# Mutational analysis of a nanobody designed against an ArnR1-like protein

The target was an ArnR1-like winged helix-turn-helix domain-containing protein from Methanosarcinaceae.

Target sequence: MIHLGGINIKRRSKTDIAEEILKVAMNGANKTHIVNEANINFNIASRYLEMLNEKELIKHENGFFITTDKGKIFHGIAKELKL

Starting nanobody, numbered sequentially: EVQLVESGGGLVQPGRSLTLSCAASGFLSSFLLVGWYRQAPGKQRELVAAIVRSKPSYADSVKGRFTISRDNAKNSIYLQMNSLRPEDTALYYCAAAKRYTYEMDYWGQGTQVTVSS

Computed backbone of the complex, before any changes:
Amino acid sequence: MIHLGGINIKRRSKTDIAEEILKVAMNGANKTHIVNEANINFNIASRYLEMLNEKELIKHENGFFITTDKGKIFHGIAKELKL
Amino acid sequence: EVQLVESGGGLVQPGRSLTLSCAASGFLSSFLLVGWYRQAPGKQRELVAAIVRSKPSYADSVKGRFTISRDNAKNSIYLQMNSLRPEDTALYYCAAAKRYTYEMDYWGQGTQVTVSS
């Protein structure tokens, strides 16, 4: 991983994708909603949802994904750090 | 190596207050974020409060009752717990991270808080 400090590359980092999913799922969202709102494909969404659920940032109930209190806190931290 | 040591736990009656302290053996200012977790018997450890730079964040269950602060000069992190309830009974852990990875890198051993009549 190489940081190009003086060059701004407009692309999605892993943190950018994770934070958008947490944002979309704040009030609950199914996977299709997440895919559309986060502008990602289903495979990417599945991988991130699994990771976020494993870290307890999101929970999954009956096809809905809901950002947890931990998820809301870390989303707020990411905004403060401008990630 | 950084060590975190909690203190201030104890048995208190509902409605009362308690202040937890966490002493860091290294420079607290070197950490990106610091926080307090708790784990009740039979439950998963949960994030209660965190602070990055000067901005605190709280779990919904403790908002308005708990206040996190850090004092970099004293290498200490505090949790002021007001209006304590039986459901606040837990082992409370101080934690800190140097990087944003959704996980904490350093953990204390915990201090027990018991809220009971």

All structures, gains, losses and neutral effects described here were computed, not measured.

## Round 1: p.Ser57Glu

Binder Ser57, in CDR2, rested against target Ile73. With glutamate, the modelled interface improved, and the mutation was kept. Glu57 touched target Ile73 and Gly76, and its longer side chain may have fitted this helix better.

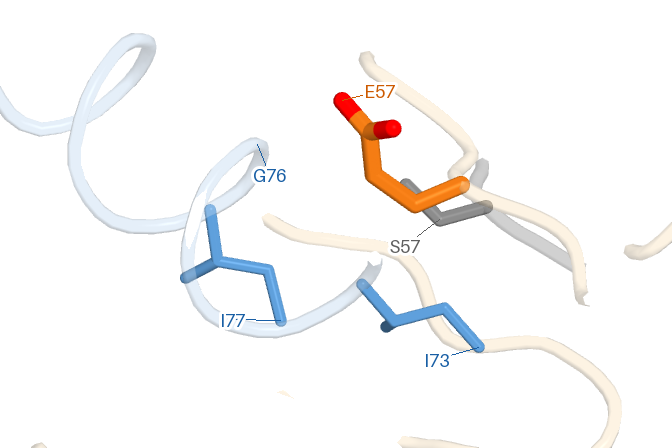
Binder p.Ser57Glu (old side chain gray, new orange) beside target Ile73, Gly76 and Ile77 (blue). Each close-up shows one of several predicted models, with close polar atoms joined by dashes; the text goes by what most predictions agree on, which may be fewer bonds.

## Round 2: p.Val52Leu/p.Tyr100Phe/p.Thr101Gly

Binder Val52 (CDR2) contacted target Ile77, Glu80 and Leu81. In CDR3, Tyr100 covered a hydrophobic target patch including Phe74, Ile77, Ala78 and Leu81, and hydrogen-bonded to Glu19 and the Phe74 backbone. Its neighbour Thr101 grazed target Lys55.

The predicted effect was strongly negative. Leu52 kept valine's contacts, Phe100 lacked tyrosine's hydrogen bonds, and binder Arg53 lost its polar links to target Glu80. Glycine may have loosened CDR3, but no mutation was isolated.

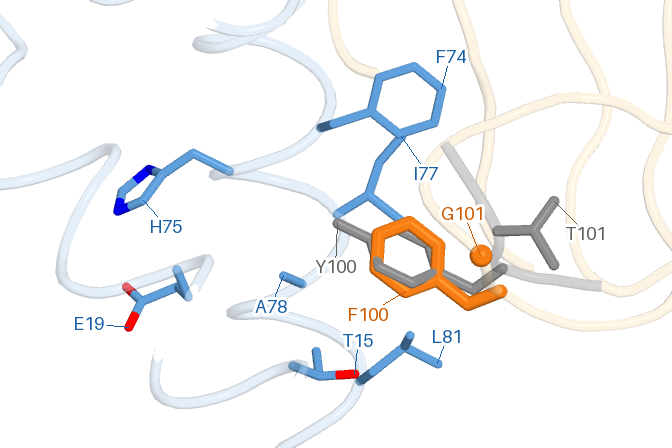
Binder p.Tyr100Phe/p.Thr101Gly near target Glu19, Phe74, Ile77 and Leu81.

## Round 3: p.Tyr102Val

Binder Tyr102 (CDR3) lay against target Lys55, Leu57 and Phe74, hydrogen-bonding to Glu19 and, through its own backbone, Lys70. The modelled interface deteriorated sharply. No reliable pose emerged, perhaps because valine was too short to span this partly hydrophobic, partly polar site.

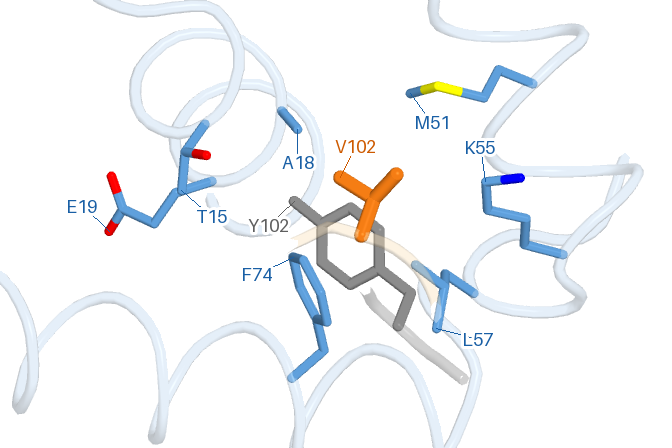
Binder p.Tyr102Val with target Glu19, Lys55, Leu57 and Phe74.

## Round 4: p.Val52His/p.Glu57Asp

Binder Val52 sat on target Ile77, Glu80 and Leu81, and binder Glu57 on target Ile73 and Gly76. Replacing both had a large negative predicted effect, leaving the nanobody's placement uncertain. A polar ring on hydrophobic residues, a shorter acid, or both could have been responsible.

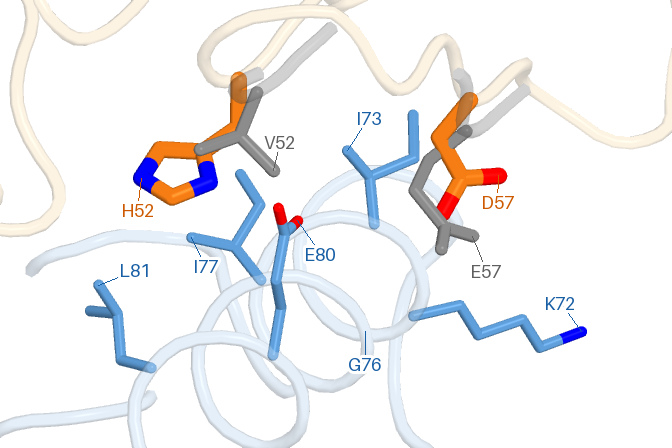
Binder p.Val52His/p.Glu57Asp with target Ile73, Gly76, Ile77 and Leu81.

## Round 5: p.Val52Leu/p.Met104Phe

Binder Val52 touched target Ile77, Glu80 and Leu81, whereas Met104 (CDR3) had no consistent partner. The modelled interface improved, making this the best design so far.

Leu52 retained valine's partners, while binder Phe104 and Leu33 now met target Phe74. The backbones of binder Arg53 and Ser54 gained hydrogen bonds to target Glu80, although binder Tyr100 lost its bond to target Glu19. Fuller burial of target Phe74 plausibly helped, but neither mutation was tested alone.

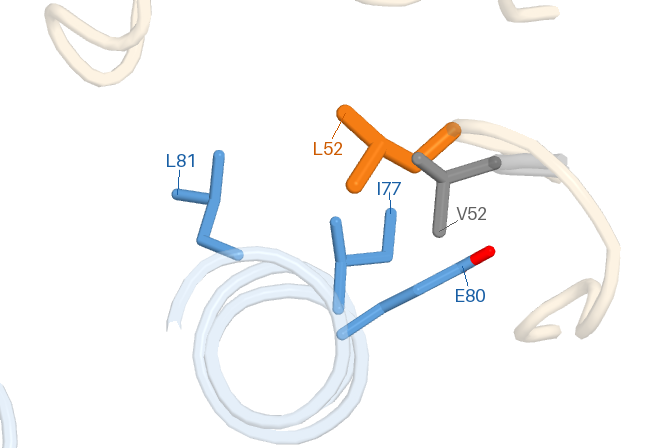
Binder p.Val52Leu against target Ile77, Glu80 and Leu81.

## Round 6: p.Leu33Ile

Binder Leu33 (CDR1) contacted target Phe74 and Ile77. The predicted effect was about neutral, and leucine stayed. Ile33 touched only target Ile77, suggesting that its contact with Phe74 was dispensable.

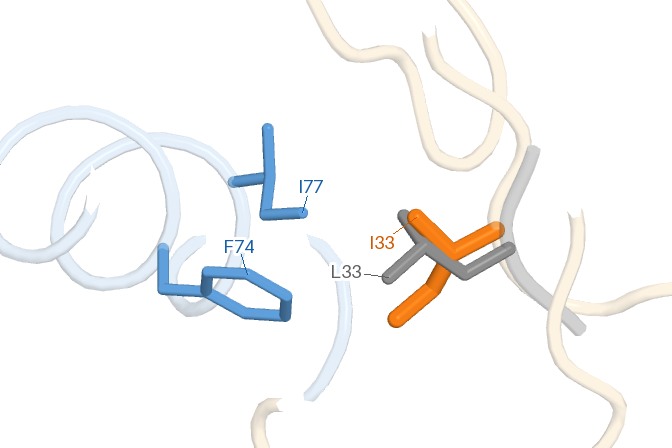
Binder p.Leu33Ile beside target Phe74 and Ile77.

## Round 7: p.Tyr102Leu

Binder Tyr102 now nestled among target Ala18, Met51, Leu52, Lys55, Leu57 and Phe74, still bonded to Glu19 and Lys70. With leucine, the modelled interface deteriorated greatly. Leu102 covered less of the site without those bonds, and binder Arg53 and Ser54 lost their backbone bonds to target Glu80. Hydrophobicity alone was apparently insufficient here.

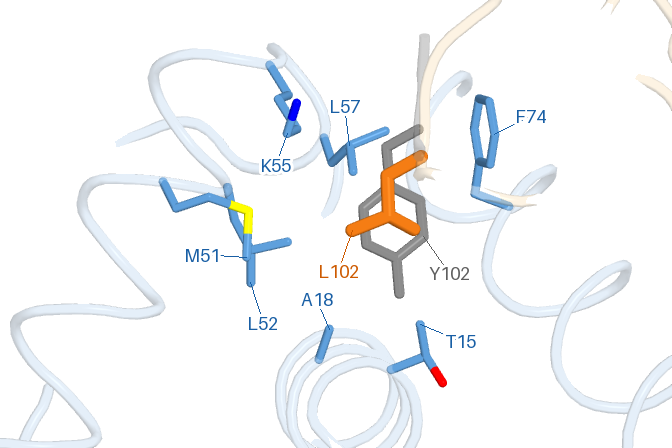
Binder p.Tyr102Leu among target Ala18, Met51, Lys55, Leu57 and Phe74.

## Round 8: p.Ser54Phe/p.Tyr100Gln/p.Phe104Pro

Binder Ser54 hydrogen-bonded to target Glu80, binder Tyr100 covered the hydrophobic patch, and binder Phe104 touched target Phe74. The predicted effect was severely negative, with no dependable pose. Removing aromatic packing, losing the serine hydroxyl and constraining CDR3 with proline could each have contributed.

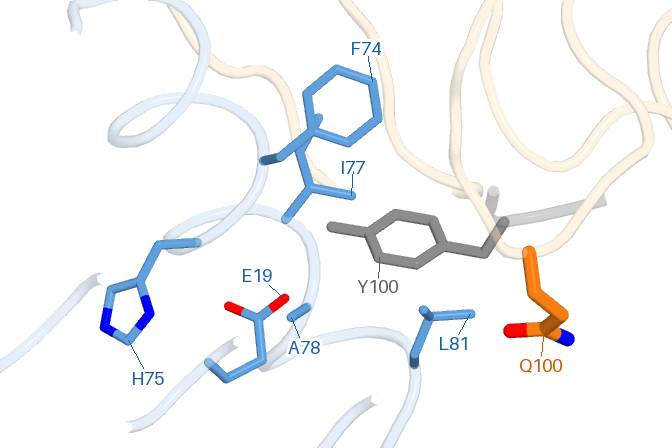
Binder p.Tyr100Gln, overlaid on the earlier pose, near target Phe74, Ile77, Ala78 and Leu81.

## Round 9: p.Arg53Gln/p.Tyr100Leu/p.Thr101Val

Binder Arg53 held target Glu80 through packing, hydrogen bonds and a salt bridge. Binder Tyr100 bonded to the backbone of target Phe74 and Ala78, and binder Thr101 used its backbone to bond to target Lys55.

The modelled interface deteriorated substantially. Leu100 still covered the hydrophobic patch, but Gln53 and Val101 only brushed their target partners, and binder Ser54 lost its bonds to target Glu80. The combined polar losses probably mattered.

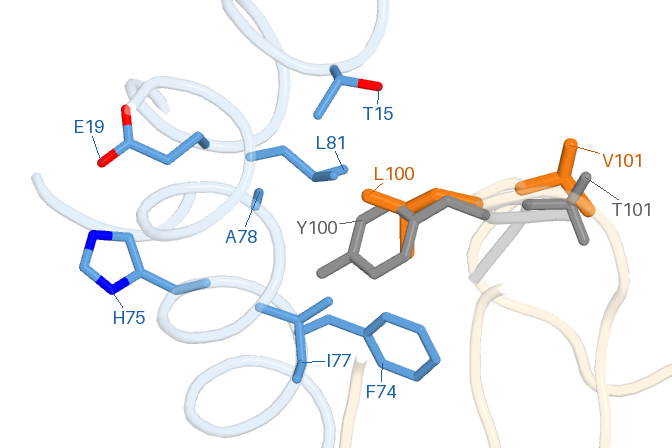
Binder p.Tyr100Leu/p.Thr101Val near target Phe74, Ile77, Ala78 and Leu81.

## Round 10: p.Arg53Leu

Binder Arg53, paired with target Glu80, was changed alone. The predicted effect was negative. Leu53 preserved packing and the bond from its own backbone, but lost the salt bridge and side-chain hydrogen bond. This suggested that arginine's charged, hydrogen-donating tip suited the site.

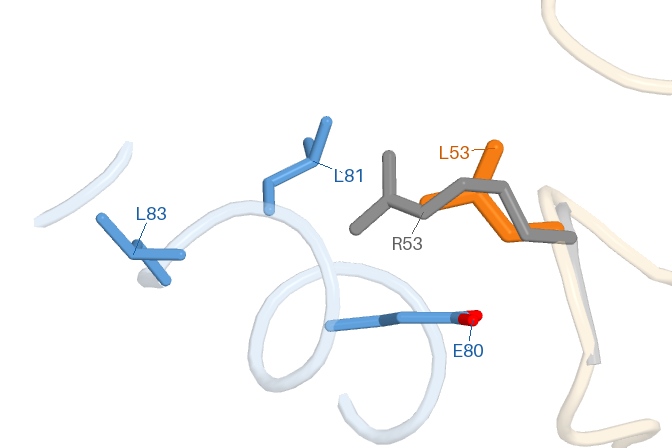
Binder p.Arg53Leu beside target Glu80, Leu81 and Leu83.

## Round 11: p.Tyr100Phe/p.Thr101Gly

Binder Tyr100 bonded to the target helix backbone, and binder Thr101 to target Lys55. The modelled interface deteriorated. Phe100 remained on the patch without hydrogen bonds, Gly101 scarcely reached target Lys55, and binder Tyr102 traded that residue for target Thr15 and Leu22. A more flexible CDR3 may have shifted, though the mutations' effects could not be separated.

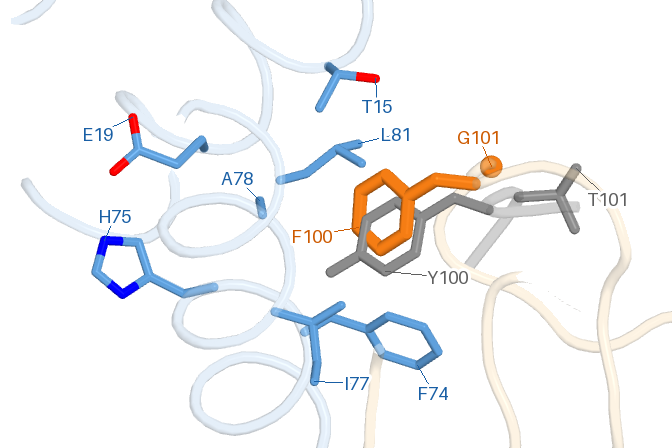
Binder p.Tyr100Phe/p.Thr101Gly with target Thr15, Phe74 and Ala78.

## Round 12: p.Thr101Ser

Binder Thr101 engaged target Lys55 through its own backbone. Despite serine's similarity, the predicted effect was negative. That bond disappeared, as did contacts from binder Leu32 and Tyr100 to target Leu81 and Ala78, respectively. Threonine may have shaped the loop through both its branching and its hydroxyl, a combination that serine, glycine and valine lack.

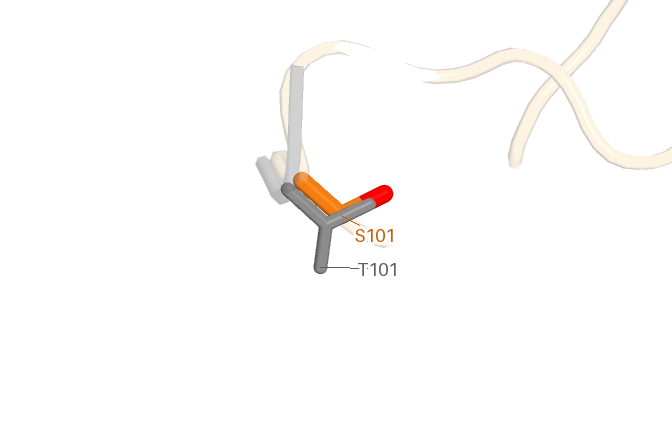
Binder p.Thr101Ser, with no target residue near enough to draw.

## Round 13: p.Leu33Met/p.Ile51Trp/p.Glu57Ser

Binder Leu33 touched target Phe74 and Ile77, binder Ile51 skimmed target Ile77, and binder Glu57 lay along target Ile73, Gly76 and Ile77. Together, the mutations had a negative predicted effect.

Met33 and Ser57 both lost target Ile77, though Ser57 bonded to the backbone of target Ile73. Bulky Trp51 added no contact. Binder Leu32, Leu47 and Ala59 also lost packing, possibly reflecting poorer seating along the helix.

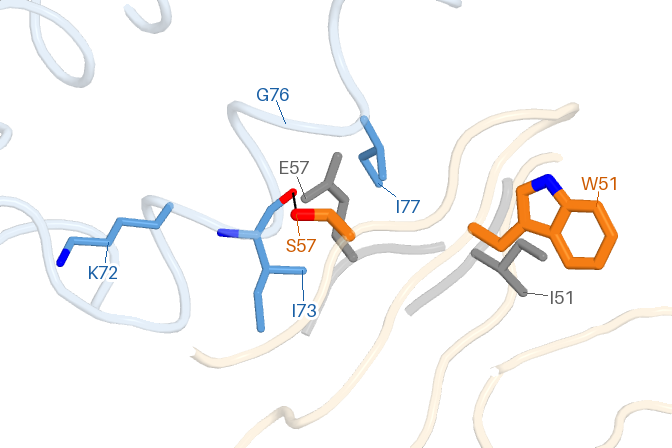
Binder p.Ile51Trp/p.Glu57Ser near target Lys72, Ile73, Gly76 and Ile77.

## Round 14: p.Leu33Ile/p.Tyr100Phe/p.Glu103Asp

Binder Leu33 and Tyr100 shared target Phe74 and Ile77, with the tyrosine also bonding to the helix backbone. Glu103 (CDR3) formed a salt bridge with target Lys55. The modelled interface improved, and all three mutations were carried forward.

Asp103 paired with target Lys70 instead, Phe100 kept the hydrophobic packing, and Ile33 touched only target Ile77. The new salt bridge may have helped, given that p.Leu33Ile alone had been about neutral, but the other mutations were not isolated. The hydroxyl at position 100 was dispensable here, which cast suspicion on Gly101 in rounds 2 and 11.

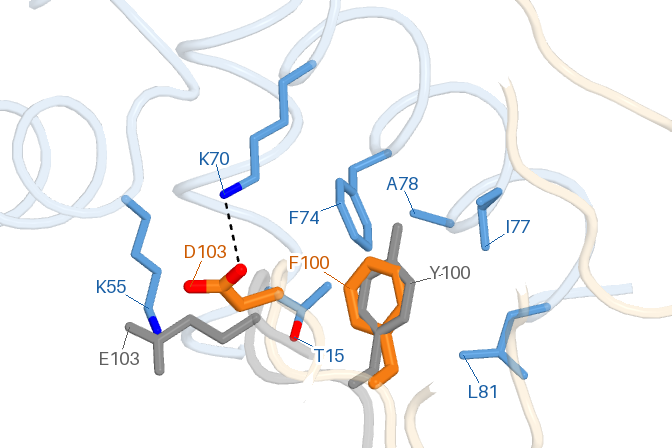
Binder p.Tyr100Phe/p.Glu103Asp with target Lys55, Lys70, Phe74 and Ile77.

## Round 15: p.Lys55Tyr

The binder's own Lys55 (CDR2) made only glancing contact with target Glu80. Relative to the best design so far, the predicted effect was strongly negative. The nanobody adopted a different pose, with Tyr55 on target Asn30, Thr32 and His33. An exposed aromatic ring may have favored a competing site; lysine's slight contact did not explain the loss.

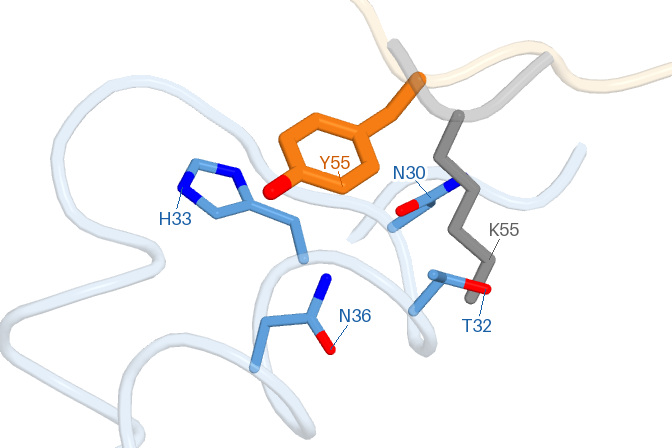
Binder p.Lys55Tyr, with the old binder overlaid on the new pose, near target Asn30, Thr32 and His33.

## Round 16: p.Tyr102Gln

Binder Tyr102 contacted target Ala18, Glu19, Leu57 and Phe74 and hydrogen-bonded to Glu19. The modelled interface deteriorated severely, and no trustworthy placement was found. Glutamine can donate hydrogen bonds but probably lacked the ring's reach and packing surface.

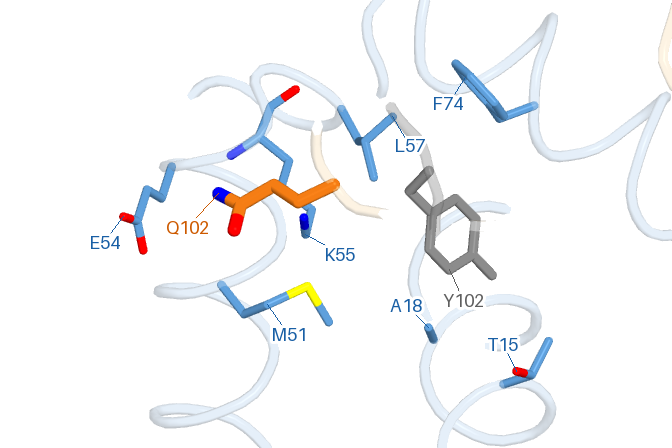
Binder p.Tyr102Gln, overlaid on the earlier pose, near target Ala18, Leu57 and Phe74.

## Final design and target preferences

The best design came from round 14. It carried p.Leu33Ile/p.Val52Leu/p.Ser57Glu/p.Tyr100Phe/p.Glu103Asp/p.Met104Phe, and its confidently modelled interface was greatly improved over the start.

Final sequence: EVQLVESGGGLVQPGRSLTLSCAASGFLSSFLIVGWYRQAPGKQRELVAAILRSKPEYADSVKGRFTISRDNAKNSIYLQMNSLRPEDTALYYCAAAKRFTYDFDYWGQGTQVTVSS

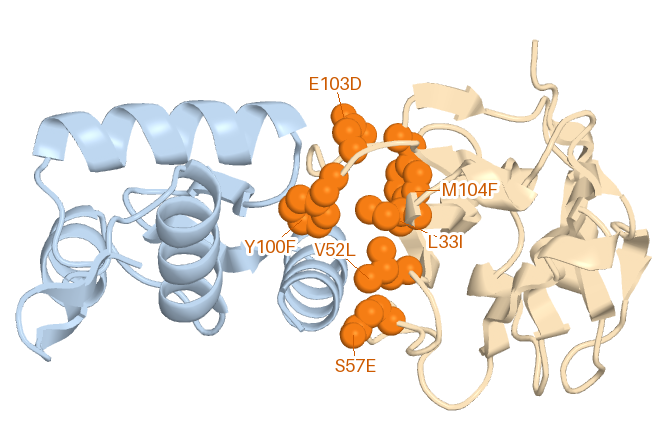
The final complex, with the target pale blue, the binder pale orange and mutated side chains as orange spheres.

The predictions favored hydrophobic coverage of the target helix bearing Ile73, Phe74, Ile77, Ala78 and Leu81. The binder supplied this with aliphatic side chains at 32, 33, 47 and 52 and aromatic rings at 100 and 104. Around that core, they favored binder Tyr102 bonding to target Glu19, arginine at 53 with CDR2 backbone bonds to target Glu80, glutamate at 57 along the helix, threonine at 101, and an acid at 103 near a target lysine.

The predictions argued against smaller, nonaromatic residues at binder position 102, replacing Thr101 or Arg53, and tyrosine at binder position 55. Nonaromatic residues at 100 also fared poorly, although they were tested only in combination.